# Nanobody substitutions against a bacterial anti-sigma factor antagonist

The target is a bacterial anti-sigma factor antagonist: MEMTILRRNDRNGVVVAFLKGIVDGESAQMFEKKIIDLIAQEDKFFIINMSETEYITSAGLRSFLVIGKLLRGRRGRIAVSNFNESVGEVFKMMNFDSLFAMYTTEEEALGAICSPGPETTVY

The starting nanobody, numbered sequentially like the target: EVQLVESGGGLVQAGGSLRLFCAASGFTVGDYWMAWLRQAPGKRREWVALIDDYDLEVYADSVKDRFTISRDNAKNTVSLQMNSLKPEDTAIYFCARVLDLRYDLWGQGTQVTVSS

Computed backbone of the complex, before any changes:
């Protein structure tokens, strides 16, 4: 798995993480550790762009739960964008589409993530 | 043979509390992600709470701060403490085990009815 981090300074410093490949045991830990380090540096709003993510395992899904719970304690948010059918199906089958804001495109996610509207706030 | 059996459902007035129990046999609850889901009449089954194999607890927004999932490994049970109950919480509540990112084992369910 490859991960690229961009900060959208034009959008209140939202962090966009690109995950390429498979999110599994070892790569899920790397993803989780990197995001936690950014949270420790005061980042609060994250979009995970999964346009190049092939699929996700239970370890990957757990990393989303850990990150979401940590961000909730800091009034932050994590959202998912550009997921393929496989990744989308996993989130739907586990009912995680009710926990994590999911958007077809990164631009939709960027438009919503800092909004104070009705909460789909996650852990 | 693996099995889940729910108990503790019943009729309760709005604002009241109820505790559900899920007893597992044939496997150790501590080795799996375990969840509570519910199905109201005419609605699809919805997720309520999940506890993973490291005691990470996750809740649906509709029950957050009112419900608490917990696990007792010595008794091989998962429980759901439900406080500040609302008529909208009326449903059949199911305990489920997660295997391979799917709910692969279900209990028969226990009815919870919250009267206004």
């Amino acid at each position: 798995m490859e991960m690229t981090i961009l900060r959208r300074n034009d959008r209140n410093g939202v962090v966009v993480a690109f995950l390429k490949g498979i999110v599994d045991g070892e790569s899920a830990q790397m993803f989780e550790k990197k995001i936690i380090d950014l949270i420790a540096q005061e980042d609060k709003f994250f979009i995970i762009n999964m346009s190049e993510t092939e699929y996700i395992t239970s370890a990957g899904l757990r990393s989303f739960l850990v990150i979401g719970k940590l961000l909730r304690g800091r009034r932050g948010r994590i959202a998912v964008s550009n997921f393929n059918e496989s990744v989308g199906e996993v989130f739907k089958m586990m009912n995680f589409d009710s926990l994590f804001a999911m958007y077809t495109t990164e631009e939709e996610a960027l438009g919503a993530i800092c909004s104070p509207g009705p909460e789909t706030t996650v852990y | 043979e693996v099995q889940l059996v729910e108990s503790g459902g019943g009729l309760v007035q709005a604002g009241g509390s109820l505790r559900l129990f899920c007893a597992a046999s044939g496997f150790t609850v501590g080795d799996y992600w375990m969840a509570w889901l519910r199905q109201a009449p005419g609605k699809r089954r919805e997720w309520v709470a999940l506890i993973d194999d490291y005691d990470l607890e996750v809740y649906a927004d509709s029950v957050k701060d009112r419900f608490t999932i917990s696990r007792d490994n010595a008794k091989n049970t998962v429980s759901l403490q439900m406080n500040s109950l609302k008529p909208e919480d009326t449903a059949i509540y199911f305990c489920a085990r997660v295997l391979d990112l799917r709910y692969d084992l279900w209990g028969q369910g226990t009815q919870v009815t919250v009267s206004s």

Every structure and outcome here is a computer prediction, with no lab measurement behind it.

## Y103F

Does Tyr103 need its hydroxyl? In the starting nanobody, our first reference, this CDR3 residue rests against the target's Met94 and hydrogen-bonds to its backbone.

Y103F is predicted to bind much worse, and the mutant has no reliable docking position. Phenylalanine keeps the ring and drops only the hydroxyl, which suggests the hydrogen bond is an important anchor.

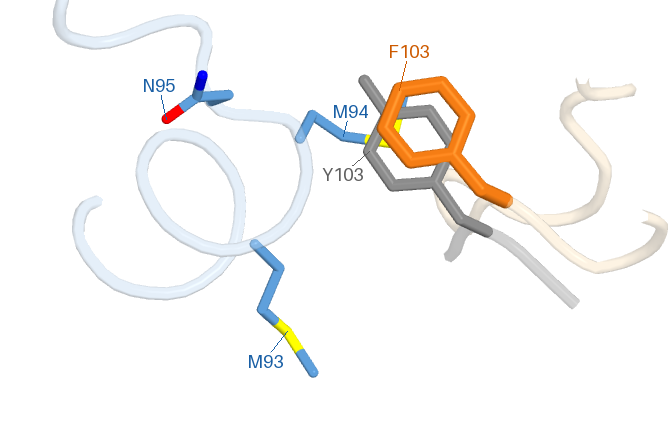
Y103F beside the target's Met93, Met94 and Asn95, with the old side chain gray, the new one orange and target residues blue. Here and below, any dashes link polar atoms that lie close in one sampled model; only those that persist from model to model count as bonds in the text.

## W33Y/L56Y/E57W/Y103M

What happens when all three CDRs change? Trp33 lies across the target's Ser58, Leu61, Arg62, Leu65 and Met94. Leu56 touches the target's Leu65, Val66 and Lys69, Glu57 grazes that lysine, and Tyr103 holds Met94.

The combination is expected to hurt badly, leaving the binding arrangement uncertain. Losing the Tyr103 hydroxyl could be enough, so the other substitutions cannot be judged.

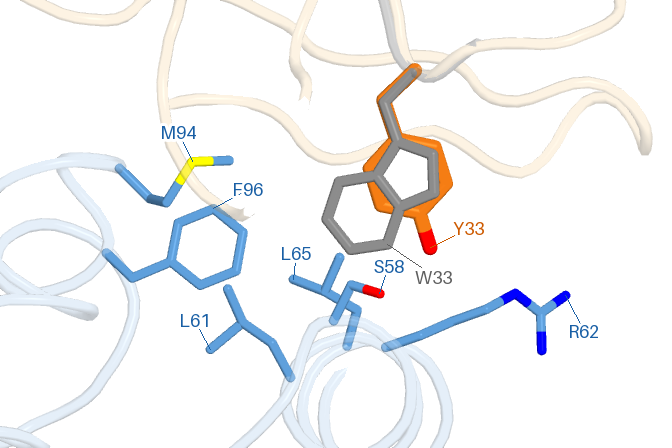
W33Y, overlaid on the reference, near the target's Ser58, Leu61, Arg62, Leu65 and Met94.

## V58L

Would leucine suit position 58 in CDR2? Val58 nestles against the target's Leu65, Leu99 and Tyr123.

This mutant is predicted to bind worse and cannot be placed with confidence. Both side chains are hydrophobic, so shape is the likelier issue: valine is shorter and branches closer to the backbone.

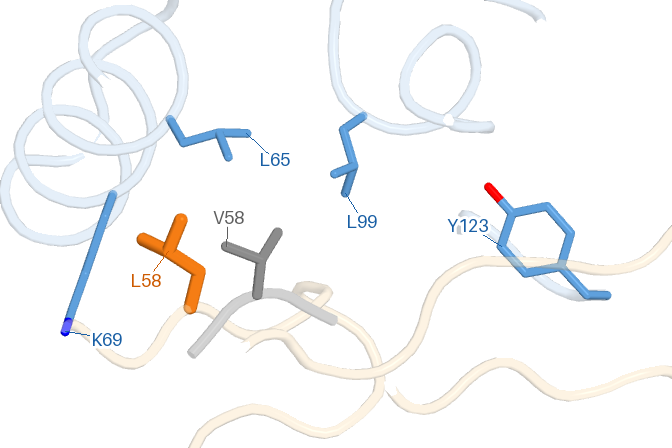
V58L with the target's Leu65, Lys69, Leu99 and Tyr123.

## D52Q/V58F/L101W/Y103M

Can four contact residues be exchanged together? Asp52 forms a salt bridge with the target's Arg62, and Leu101 touches the target's Thr57, Ser58, Leu61 and Val90. Val58 and Tyr103 sit against the target's Leu65 and Met94, respectively.

Predicted binding is far worse, with no convincing complex. The mutant gives up a charge pair and a hydrogen bond while adding two bulky rings, and any of these might be responsible.

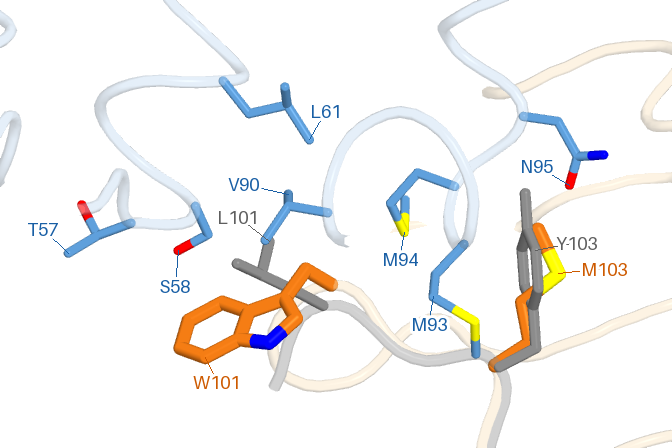
L101W and Y103M, overlaid on the reference, near the target's Thr57, Leu61, Val90 and Met94.

## L56I

Does it matter where a side chain branches? L56I swaps Leu56, which leans on the target's Leu65, Val66 and Lys69, for its isomer.

The swap is expected to hurt a great deal, and no dependable pose emerges. Since size and hydrophobicity hardly change, leucine's particular shape probably matters against this helix.

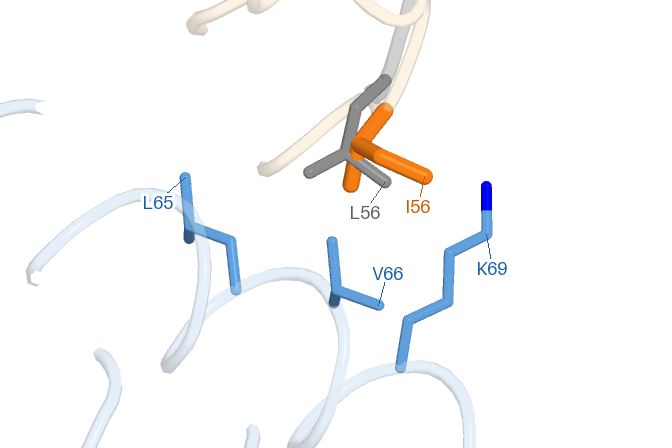
L56I facing the target's Leu65, Val66 and Lys69.

## L50K

Can a lightly engaged position take a charge? Leu50 in CDR2 only brushes the target's Leu65, Met94 and Phe96.

With lysine there, the nanobody is predicted to bind much worse, and its placement is unclear. Those target residues are all nonpolar, so the charge may be shielded from water with no partner to compensate.

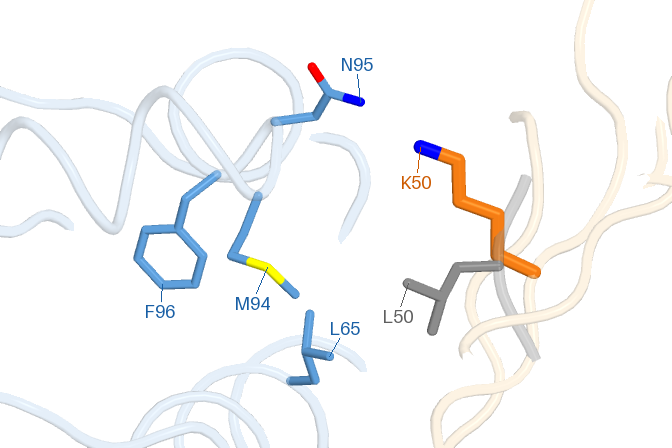
L50K near the target's Leu65, Met94, Asn95 and Phe96.

## Y54R/L56I/V98Y/R102F

How do paired changes in CDR2 and CDR3 fare? Tyr54 lies against the target's Arg62 and Leu56 against its Leu65, Val66 and Lys69. Val98 touches the target's Met94, while Arg102 skims Met93 and Met94.

The set is expected to hurt severely and yields no trustworthy pose. L56I does that alone, so this says little about its three companions.

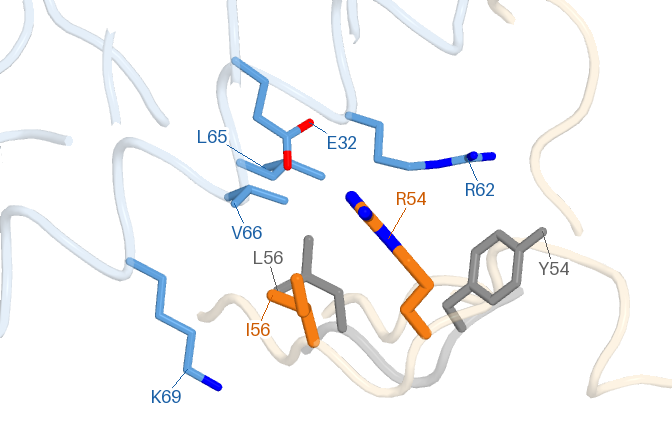
L56I and Y54R with the target's Arg62, Leu65, Val66 and Lys69.

## D52N

Is the charge on Asp52 needed? D52N puts a neutral amide of similar size in place of the carboxylate that pairs with the target's Arg62.

The mutant is predicted to bind far worse, without a well-defined docking position. With shape nearly preserved, the lost salt bridge is the likely cause.

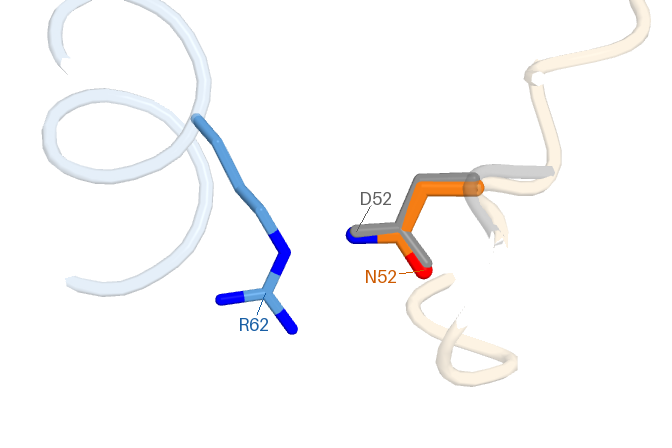
D52N, overlaid on the reference, beside the target's Arg62.

## Y54R

What does Y54R do by itself? The ring of Tyr54 rests on the target's Arg62.

The substitution is expected to help, and this mutant becomes the reference. Arg54 still lies against the target's Arg62 despite their like charges, and the nanobody's Asp52 now packs against it too. Arginines can stack their flat ends, and the nearby aspartate may offset the repulsion, though the contacts do not fully explain the gain.

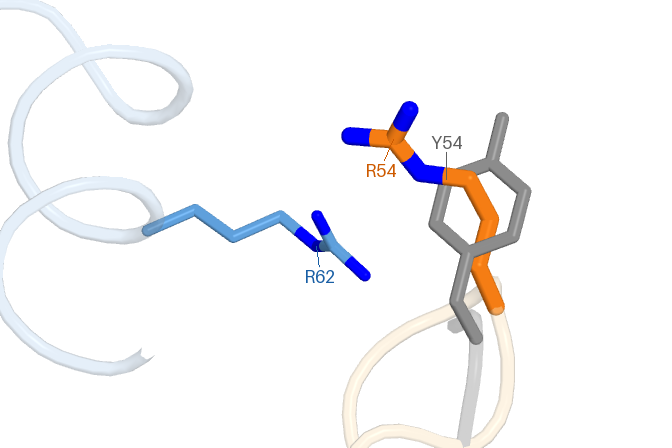
Y54R next to the target's Arg62.

## W33F/L50F/E57L/R102T

Will the new reference accept four changes across its CDRs? Trp33 covers the target's Ser58, Leu61, Arg62, Leu65 and Met94, and Glu57 makes a backbone hydrogen bond with its Lys69. Leu50 and Arg102 just reach the target's Leu65 and Met94, respectively.

Binding is predicted to be much worse, and the complex is poorly defined. Shrinking the broad tryptophan is a plausible cause, but it is not tested separately.

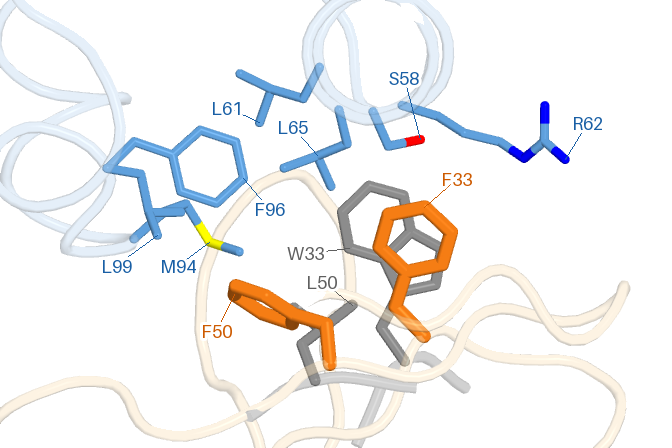
W33F and L50F near the target's Leu61, Arg62, Leu65, Met94 and Phe96.

## R102Y

What would a ring do at position 102? Arg102 makes only glancing contact with the target's Met94.

R102Y is expected to hurt. Tyr102 settles against the target's Met93, and the nanobody's Leu50 gains contact with the target's Phe96. The added packing does not explain the decline, and shows that more contact need not mean a better design.

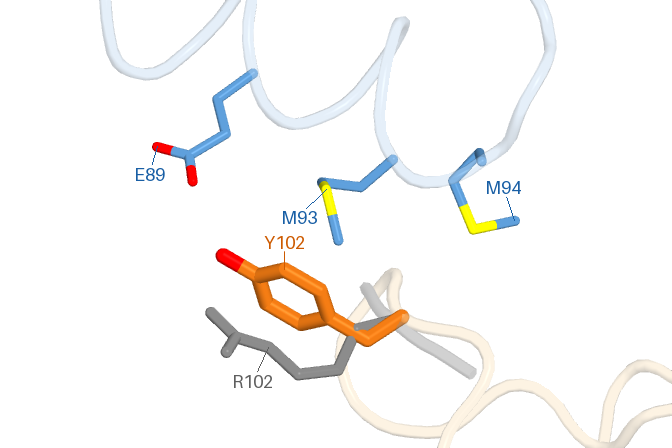
R102Y with the target's Glu89, Met93 and Met94.

## L101K

How does lysine compare with leucine at position 101? In the reference, Leu101 touches the target's Thr57, Ser58 and Val90.

L101K is predicted to bind better and joins Y54R in the reference. Lys101 hydrogen-bonds to the target's Tyr55 and the backbone of its Ile56, while lying along its Thr57, Leu61 and Val90. The carbon chain appears to take over leucine's packing as the amine reaches polar partners in a target loop.

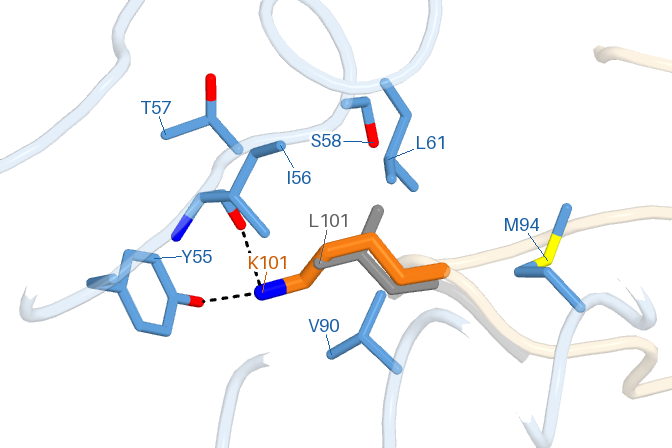
L101K among the target's Tyr55, Ile56, Thr57, Leu61 and Val90.

## L56F

Does position 56 suit an aromatic side chain? Leu56 now contacts the target's Arg62 and Val66.

The mutant is predicted to bind worse. Phe56 meets the target's Leu65, Val66 and Lys69, and framework residues Arg44 and Arg45 pick up the target's Asp97 and Asn95. However, Trp33 loses the target's Leu65 and Met94. The ring may shift how the nanobody sits, again pointing to a preference for leucine's shape.

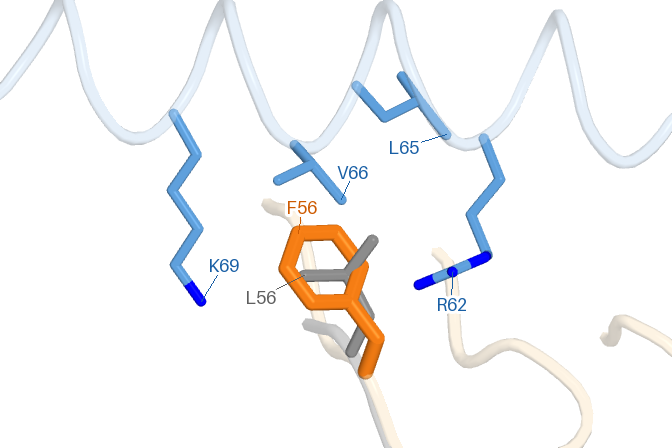
L56F against the target's Arg62, Leu65, Val66 and Lys69.

## L56Q/Y59D/K101F/R102L

What if polar and nonpolar character are redistributed? Leu56 touches the target's Arg62 and Val66, and Tyr59 makes a backbone hydrogen bond with its Arg72. Lys101 bonds to the target's Tyr55 and Ile56, and Arg102 now rests on its Met93.

Together these substitutions are expected to hurt greatly, and no credible pose results. Phenylalanine cannot make the lysine's hydrogen bonds and glutamine is a polar stand-in for leucine, but the blame cannot be divided.

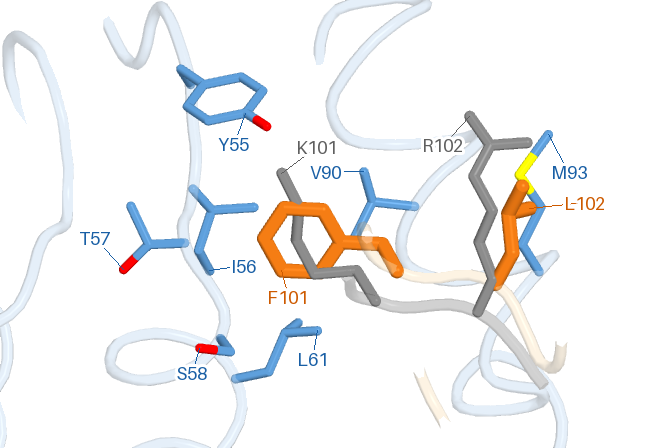
K101F and R102L near the target's Tyr55, Ile56, Val90 and Met93.

## D52E

Is any acidic residue enough at position 52? Asp52 both packs against the target's Arg62 and forms a salt bridge with it.

Glutamate is predicted to bind far worse, although both interactions survive. The nanobody's Leu56 moves from the target's Arg62 to its Leu65 and Lys69, and framework Lys64 comes close to the target's like-charged Arg72. The longer side chain may keep its bridge only by displacing the rest of the interface.

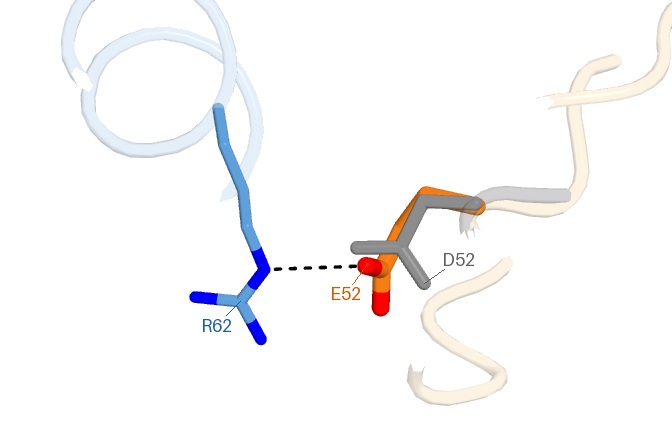
D52E with the target's Arg62.

## L50I/L56P/Y59F/Y103R

How does a set that includes a proline fare? Leu50 grazes the target's Leu65, and Leu56 touches its Arg62 and Val66. Tyr59 bonds to the target's Arg72, and Tyr103 to the backbone of its Met94.

This mutant is predicted to bind much worse and has no clear docking position. Proline could distort CDR2, and positions 56 and 103 have each proved sensitive alone.

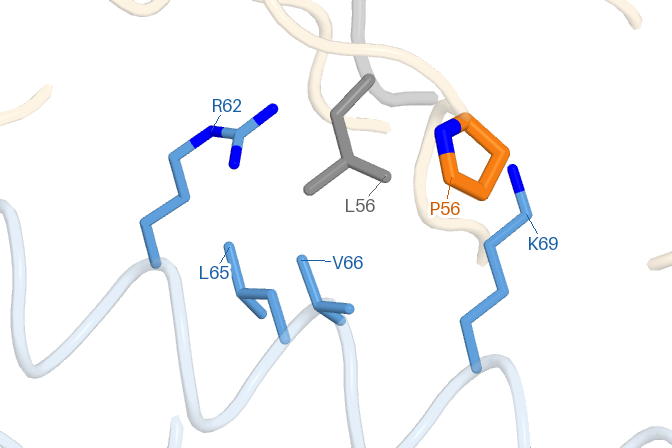
L56P, overlaid on the reference, near the target's Arg62, Leu65, Val66 and Lys69.

## D31N/D55Q/E57D/Y59H

What about four polar replacements in CDR1 and CDR2? The nanobody's Asp31 and Asp55 have no lasting target contact. Glu57 and Tyr59 make backbone hydrogen bonds with the target's Lys69 and Arg72, respectively.

The combination is expected to help, and all four enter the reference. Asp57 and His59 keep those bonds, Asp57 adds a salt bridge with Lys69, and Asn31 and Gln55 remain free.

Elsewhere, the nanobody's Arg45, Leu56 and Val58 gain the target's Asn95, Leu65 and Lys69, respectively. Trp33 loses the target's Leu65 and Met94, and Asp52 packs less closely with Arg62. The new salt bridge is an appealing explanation, but no mutant isolates it.

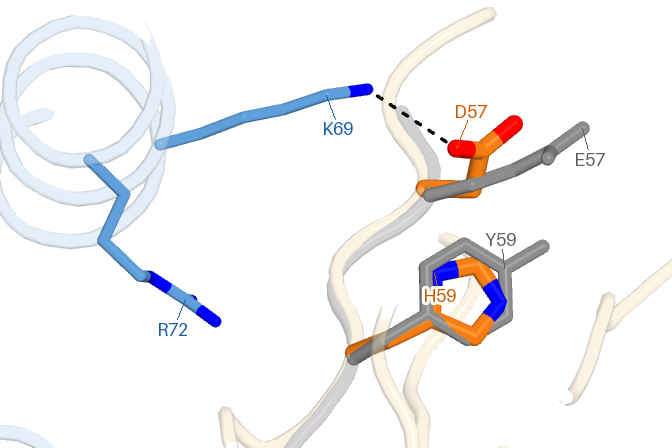
E57D and Y59H with the target's Lys69 and Arg72.

## V58W/H59Q/V98I/Y103I

Can the two valines grow while positions 59 and 103 also change? Val58 touches the target's Leu65 and Lys69, and His59 bonds to its Arg72. Val98 and Tyr103 both rest on the target's Met94.

The mutant is predicted to bind far worse. Trp58 extends to the target's Arg72 and Leu99, and Gln59 and Ile98 preserve the earlier contacts, but Ile103 only brushes the target's Met93. The missing hydrogen bond to Met94 is a likely contributor, as with Y103F, though extra bulk at position 58 may also count.

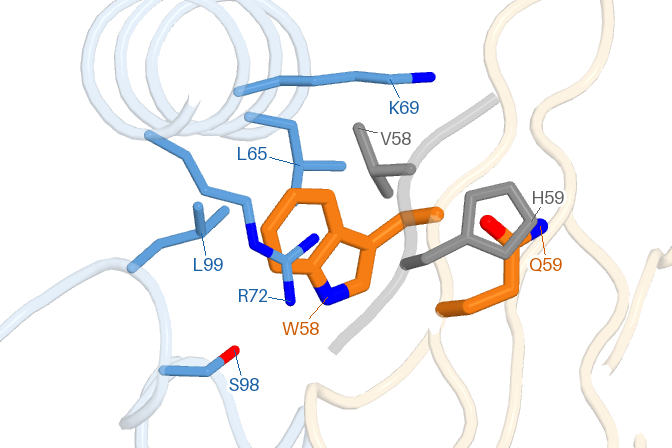
V58W and H59Q near the target's Leu65, Lys69, Arg72 and Leu99.

## What this target wants

The best design carries D31N/Y54R/D55Q/E57D/Y59H/L101K: EVQLVESGGGLVQAGGSLRLFCAASGFTVGNYWMAWLRQAPGKRREWVALIDDRQLDVHADSVKDRFTISRDNAKNTVSLQMNSLKPEDTAIYFCARVLDKRYDLWGQGTQVTVSS

It is predicted to bind far better than the starting nanobody, with moderate confidence in the modelled interface.

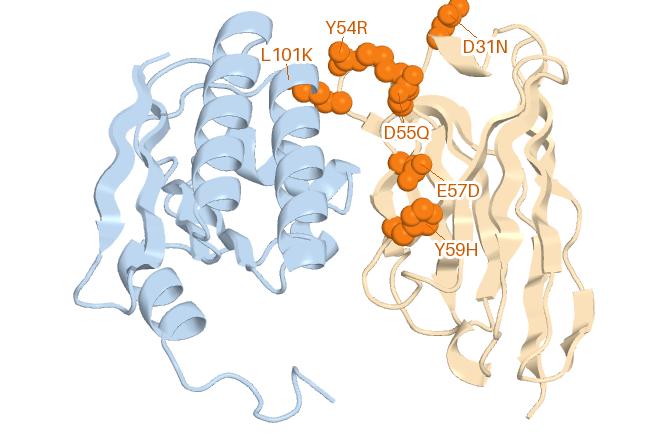
The final complex, with the target pale blue, the nanobody pale orange and side chains that differ from the start as orange spheres.

Along the target's helical stretch from Ser58 to Arg72, the predictions favor closely fitted hydrophobic side chains: the nanobody's Leu56 and Val58, with Trp33 alongside, although Trp33 is never changed alone. The target's basic residues are met by short acids. Asp52 pairs with Arg62, apparently needing both its charge and its length, with Arg54 beside it. Asp57 pairs with Lys69, and framework Asp61 with Arg72.

In CDR3, the predictions favor side chains that both pack and hydrogen-bond: Lys101 reaching the target's Tyr55 and Ile56, and Tyr103 holding the backbone of its Met94. Val98 and Arg102 cover the target's Met94 and Met93, while framework Arg44, Arg45 and Trp47 meet its Asp97, Asn95 and Leu99.

The predictions argue against lysine in the nonpolar surroundings of nanobody position 50, tyrosine at 102 and leucine at 58. Above all, they warn against assuming a conservative substitution is safe: D52N, D52E, L56I and Y103F each carry a large predicted cost.